Designing a minibinder against a Halorussus TumE family protein

Our target is a toxin-antitoxin system TumE family protein from Halorussus.

Target sequence: MADEDTLVQYTDEHADGTIERVFIRHTDDEADYPSGWRYSLHYGTKEGETIVRYDNAHEATKGHERHAGEQVTTIDFPGMMELYDRFLTEIDRHRR

Starting minibinder: SLKEIVEKMFSRQASFLGMSKEEFEELLKEAEKKMDEETRRIYKKIRRILEKGVGDISKEELLAQQGRFFRWLLKFARKYRAEERRRAQ

Predicted structure:
């Protein structure tokens, strides 16, 4: 259940059968999340396949990750607003 | 209370966008002019809770609706700020 530090938390199923699942929260856990954010920005199939995902579950050791299919890369964190906007733009292009 | 949840969520949204309370209220006023039907329906539900303290909605669903609203608002806010920078030049 979302708590008081939550900025967004939702799951939406799109008409084409893809799933958008997002959470973004602020966190004071500076040791594990130096950015001050804990997030997962997921776009995939309803069968569970990831098309693209950005997450920082292991920020302190692995940084900020982008998952695309089987490919995993570390990105430079552009800020939470910029990353969320980038994700939304990226999935709009994918759904065209 | 549901009203307090809405107030806190809007406060987080304003802070996230780097806006004062007054700037955020102006943003919402301008955004309301441009909302599509679905976004407007969500926004009116949220506003009713904020203004009248009533809503037939669970806490979990309210937070999800606030998130969906913010998804739209973020896109609007970035265009709005870009337009203001252009006019200031």

Every structure and binding effect you'll meet here, however plausible, is a computed prediction and has not been measured.

In round one, carrying L74K, the binder is predicted to attach far less firmly than the starting design, our reference for now. Leu74, on the binder's fourth helix, rests against the target's Met81, Tyr84 and Asp85. Lysine reaches all three, even forming a salt bridge with Asp85, but the binder's Lys75 gives up Asp85 and Thr89 for Asp92. The new bridge probably cannot repay the cost of putting a charge in a greasy spot.

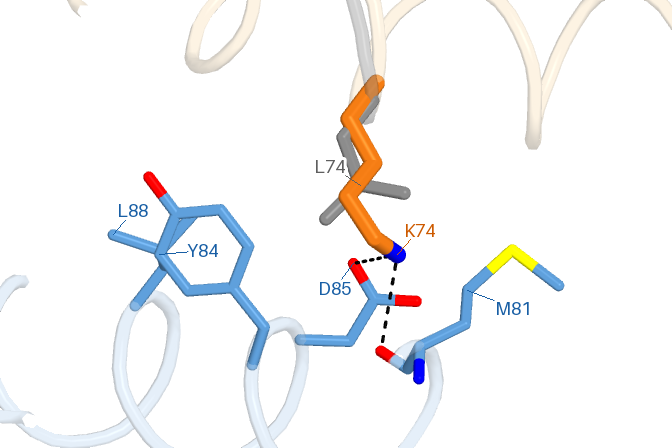
L74K beside the target's Met81, Tyr84, Asp85 and Leu88, with the old side chain gray, the new one orange and target residues blue. Throughout, dashed lines are the polar contacts of just the one model drawn; a bond that most other predictions lack is treated as absent in the text.

Here's my read on round two, L74N: probably a large loss in affinity. The binder no longer settles into a trustworthy pose, so we have no new contacts to inspect. Asparagine is near leucine's size but polar, which suggests that the trouble at this position goes beyond charge.

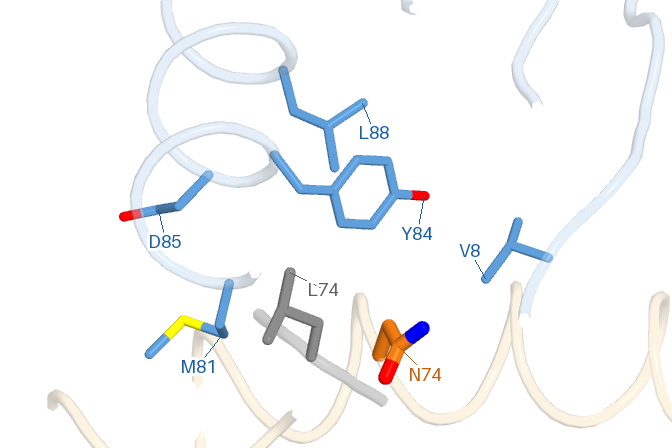
L74N with the target's Met81, Tyr84, Asp85 and Leu88.

For round three, F16I, the prediction is much weaker binding than the reference. Phe16, on the binder's first helix, nestles among the target's Leu7, Trp37, Met80 and Met81. With isoleucine, the placement of the binder becomes uncertain. Both residues are hydrophobic, so I infer that this patch needs the size or flat shape of the ring.

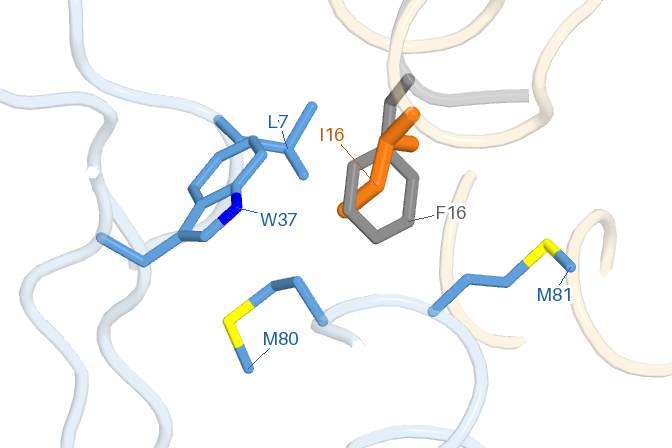
F16I with the target's Leu7, Trp37, Met80 and Met81.

With R78Y in round four, the binder is expected to hold less firmly. Arg78, on the fourth helix, forms salt bridges with the target's Glu82 and Asp85. Tyrosine leans on Met81 and Asp85 but makes neither bridge. That acidic pair seems to prefer a positive partner.

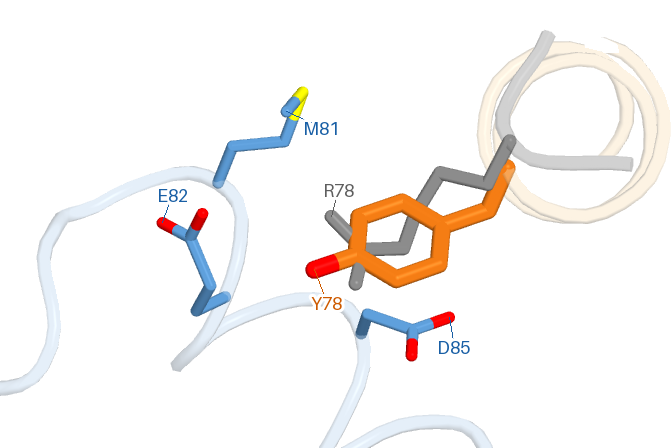
R78Y with the target's Met81, Glu82 and Asp85.

My read on round five, A64N, is a probable gain in affinity. Ala64, also on the fourth helix, only grazes the target's Gln9 and Tyr10. Asparagine lies against Tyr10 and hydrogen bonds to the backbone of Thr11, a bond the binder's Arg68 gives up. The binder's Arg12 also adds contact with Thr6. A small amide plausibly fits this exposed strand better than a methyl group does. This design becomes the reference.

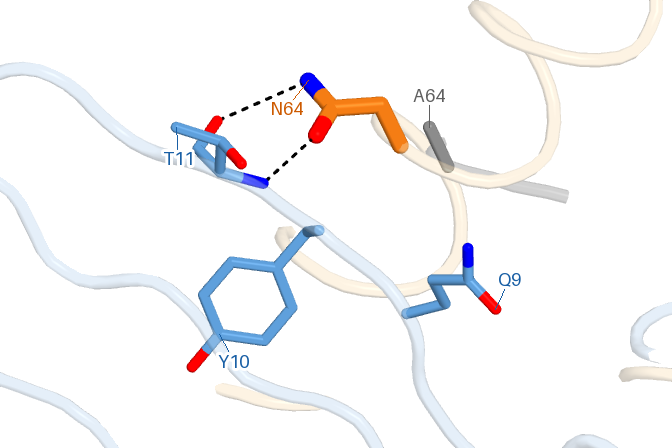
A64N with the target's Gln9, Tyr10 and Thr11.

In round six, L74F+K75R, the computed verdict is improved binding. Phenylalanine keeps leucine's contacts with the target's Met81, Tyr84 and Asp85, and extends to Leu88. Arginine keeps lysine's links to Asp85, Leu88 and Thr89, and adds a salt bridge to Asp92. A broader hydrophobic face and a wider-reaching charge both make sense along this target helix, but they arrive together, so I can't divide the credit. Both join Asn64 in the reference.

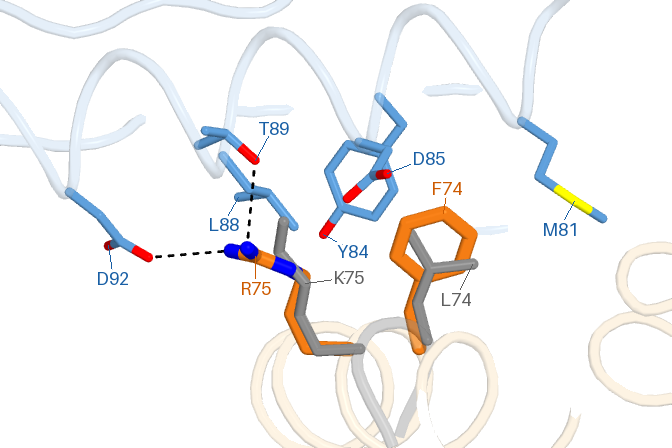
L74F+K75R with the target's Met81, Tyr84, Asp85, Leu88, Thr89 and Asp92.

Carrying R12K in round seven, the binder is predicted to attach about as firmly as before. Arg12, on the first helix, hydrogen bonds to the backbone of the target's Glu4 and Thr6 and lies along that loop. Lysine loses packing against Asp5 and Thr6 but retains both bonds, which may be enough. We keep arginine.

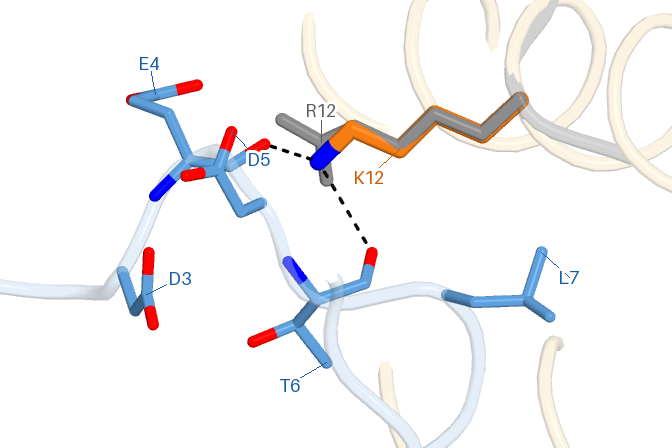
R12K with the target's Glu4, Asp5, Thr6 and Leu7.

For round eight, F70L, I expect a loss in affinity. Phe70, on the fourth helix, covers the target's Leu7 and Val8. Leucine reaches only Val8, and the binder's Arg78 slips away from Met81. The smaller side chain likely leaves this hydrophobic stretch underfilled.

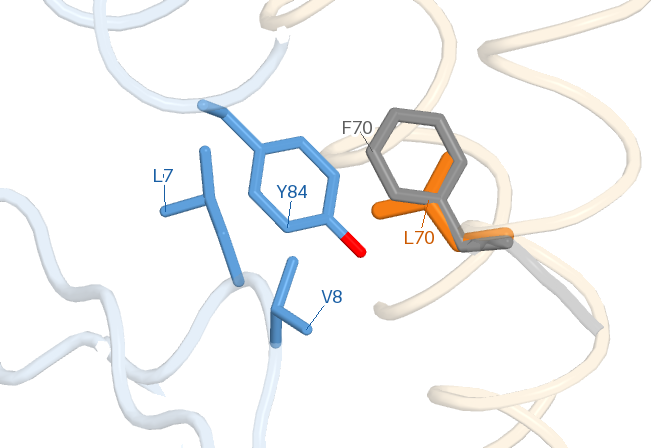
F70L with the target's Leu7, Val8 and Tyr84.

Round nine is K45S, and predicted binding is essentially unchanged. Position 45 sits on the binder's third helix, where neither lysine nor serine makes lasting contact with the target. The reference stands.

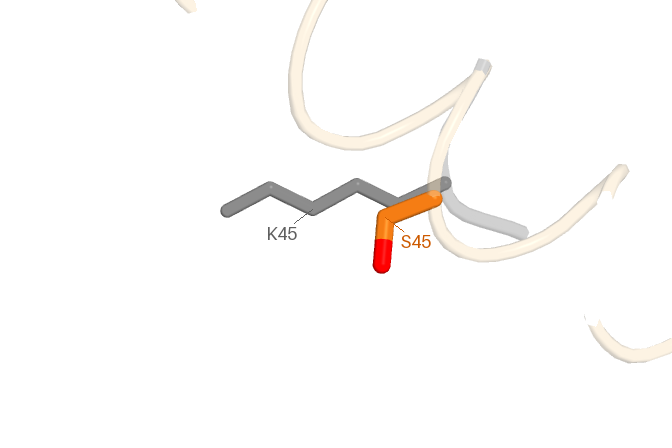
K45S, with no target residue close enough to draw.

With L17E+N64Y in round ten, the modelled binder attaches less firmly. Leu17, on the first helix, merely brushes the target's Met81. Glutamate there makes a backbone hydrogen bond with Glu82, but brings two negative charges together. Tyr64 keeps contact with Tyr10 and trades the Thr11 bond for one to Asp12. The whole pose shifts: the binder's Phe10 moves onto Leu7, Met80 and Met81, while its Arg12 lets go of Glu4 and Asp5. Repulsion and bulk are both suspects, and this round can't separate them.

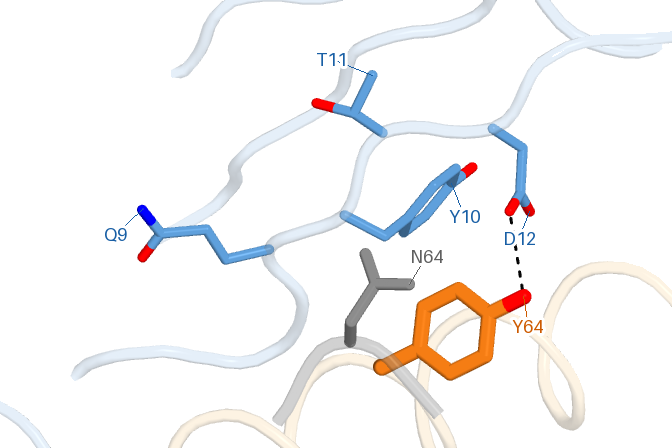
N64Y with the target's Gln9, Tyr10, Thr11 and Asp12.

Here's my read on round eleven, E4K+K59E: probably no real difference. These swaps reverse charges on the binder's first and fourth helices, and neither position engages the target steadily, before or after. We keep neither.

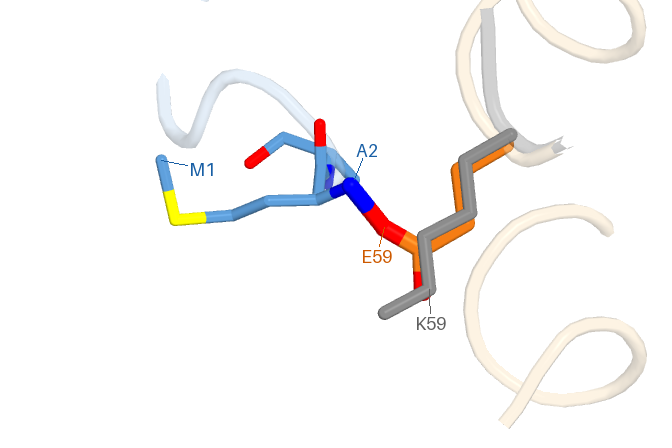
K59E with the target's Met1 and Ala2.

For round twelve, L63S+R71Y, the prediction is greatly weakened binding. Both sit on the fourth helix. Serine exchanges leucine's contact with the target's Ala2 for a hydrogen bond to the Gln9 backbone. Tyrosine still touches Tyr10, Glu20 and Leu88, but loses arginine's salt bridges to Glu20 and Asp92. The binder's Arg75 also loses Asp85, and its Arg12 no longer rests on Glu4. I suspect the missing charge, though the serine could contribute too.

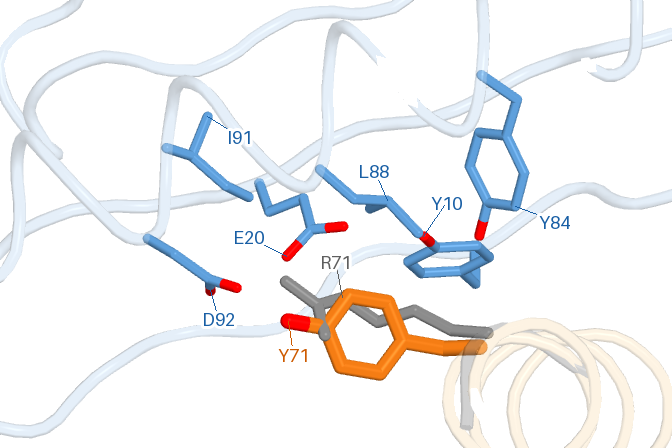
R71Y with the target's Tyr10, Glu20, Leu88 and Asp92.

Carrying Q13F+S58T in round thirteen, the binder is expected to attach with much the same firmness. On the first helix, phenylalanine settles against the target's Leu7, which glutamine hardly reaches. Position 58, in a binder loop, stays clear of the target. The binder's Arg71 gains a bridge to Asp12, while its Arg75 loses Asp85 and Thr89. Gains and losses may cancel, and the reference stays.

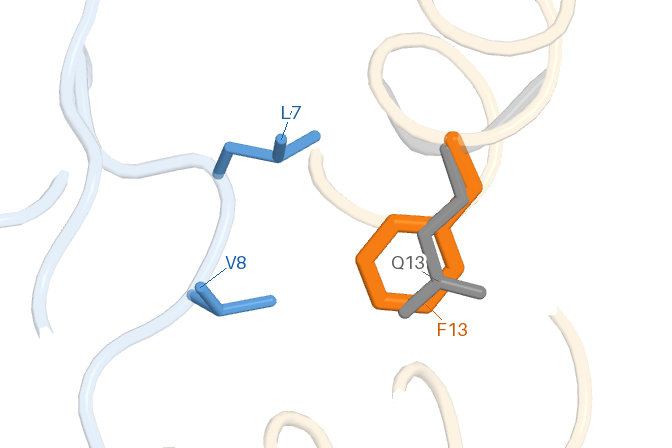
Q13F with the target's Leu7 and Val8.

My read on round fourteen, R68K, is that affinity probably stays put. On the fourth helix, lysine preserves arginine's contact with the target's Tyr10 and its salt bridge to Asp12. The binder's Arg71 picks up Asp12 too, and its Arg12 loses some contact with Thr6. Either positive side chain seems to serve, and we retain arginine.

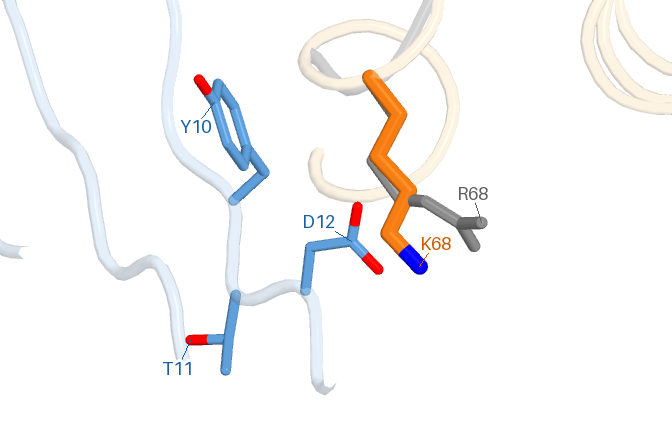
R68K with the target's Tyr10, Thr11 and Asp12.

In round fifteen, R12Y+R75M, computed binding is about level with the reference. Tyr12 replaces arginine's backbone bonds to the target's Glu4 and Thr6 with bonds to Asp5 and His26, and lies along Asp5, Thr6 and Leu7. Met75 keeps only Leu88, dropping both salt bridges and the Thr89 bond. Perhaps those polar links are dispensable, or perhaps the tyrosine compensates. Neither swap is carried forward.

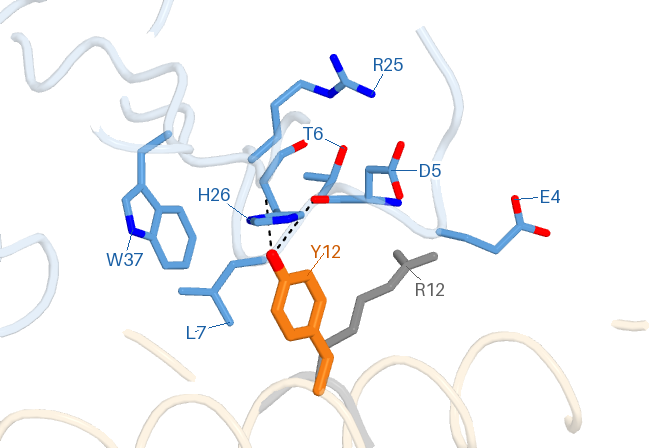
R12Y with the target's Glu4, Asp5, Thr6, Leu7 and His26.

With Q13F alone in round sixteen, the binder is predicted to hold about equally well. Again the ring meets the target's Leu7, and again the binder's Arg71 gains Asp12 as its Arg75 loses Asp85 and Thr89. So that rearrangement doesn't need S58T, and the extra hydrophobic contact brings no net benefit. Glutamine stays.

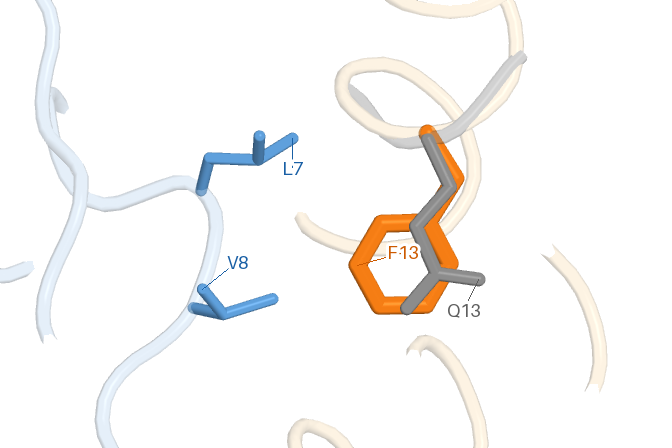
Q13F with the target's Leu7 and Val8.

For round seventeen, N64Y alone, my read is a likely loss in affinity. This time tyrosine keeps the hydrogen bond to the target's Thr11 backbone and rests on that residue, but both it and the binder's Arg68 lose contact with Tyr10. The ring may be too bulky to sit as asparagine does. This swap can therefore cost predicted affinity without L17E.

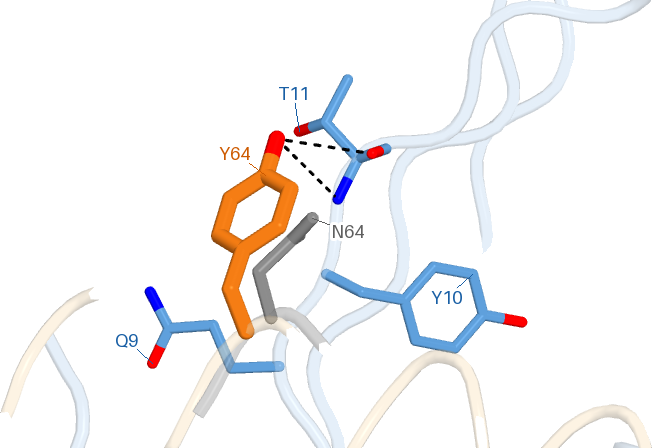
N64Y with the target's Gln9, Tyr10 and Thr11.

Round eighteen is R71M, and the prediction is weaker binding. Methionine preserves the packing against the target's Tyr10 and Leu88 but cannot bridge to Glu20 or Asp92, and the binder's Arg75 loses Asp85 and Thr89. Both uncharged replacements at position 71 thus appear in designs that fall behind, suggesting that the charge matters as well as the packing.

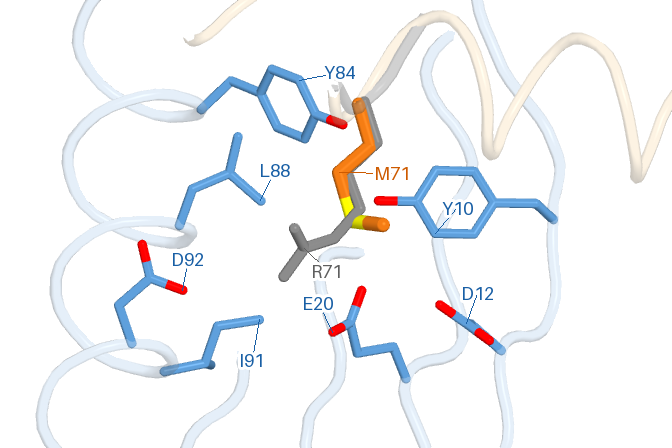
R71M with the target's Tyr10, Glu20, Leu88 and Asp92.

Our best design is the reference from round six, carrying A64N+L74F+K75R. It is predicted to bind far better than the start, with a confidently modelled interface.

Final sequence: SLKEIVEKMFSRQASFLGMSKEEFEELLKEAEKKMDEETRRIYKKIRRILEKGVGDISKEELLNQQGRFFRWLFRFARKYRAEERRRAQ

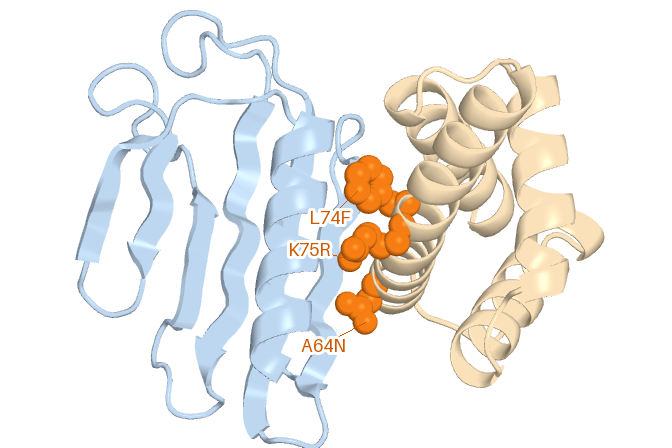
The final complex, with the target pale blue, the binder pale orange and side chains that differ from the start as orange spheres.

So what does this target want? The predictions favor a hydrophobic center, with the binder's Phe16 against the target's Leu7, Trp37, Met80 and Met81, Phe70 over Leu7 and Val8, and a large nonpolar residue at 74 against Met81, Tyr84 and Leu88. Around it, they favor positive charges on the binder: Arg71 for the target's Glu20 and Asp92, Arg78 for Glu82 and Asp85, and arginine or lysine at 68 for Asp12. A compact asparagine at 64 suits the target's Tyr10 and the backbone of Thr11. Binder positions 12 and 75 look more forgiving, with every residue tried at 12 still bonding to target backbone.

The predictions argue against polar or charged residues at 74, smaller side chains at 16 or 70, tyrosine at 64, and removing the charge at 71 or 78. Swaps away from the interface leave predicted binding much as it was.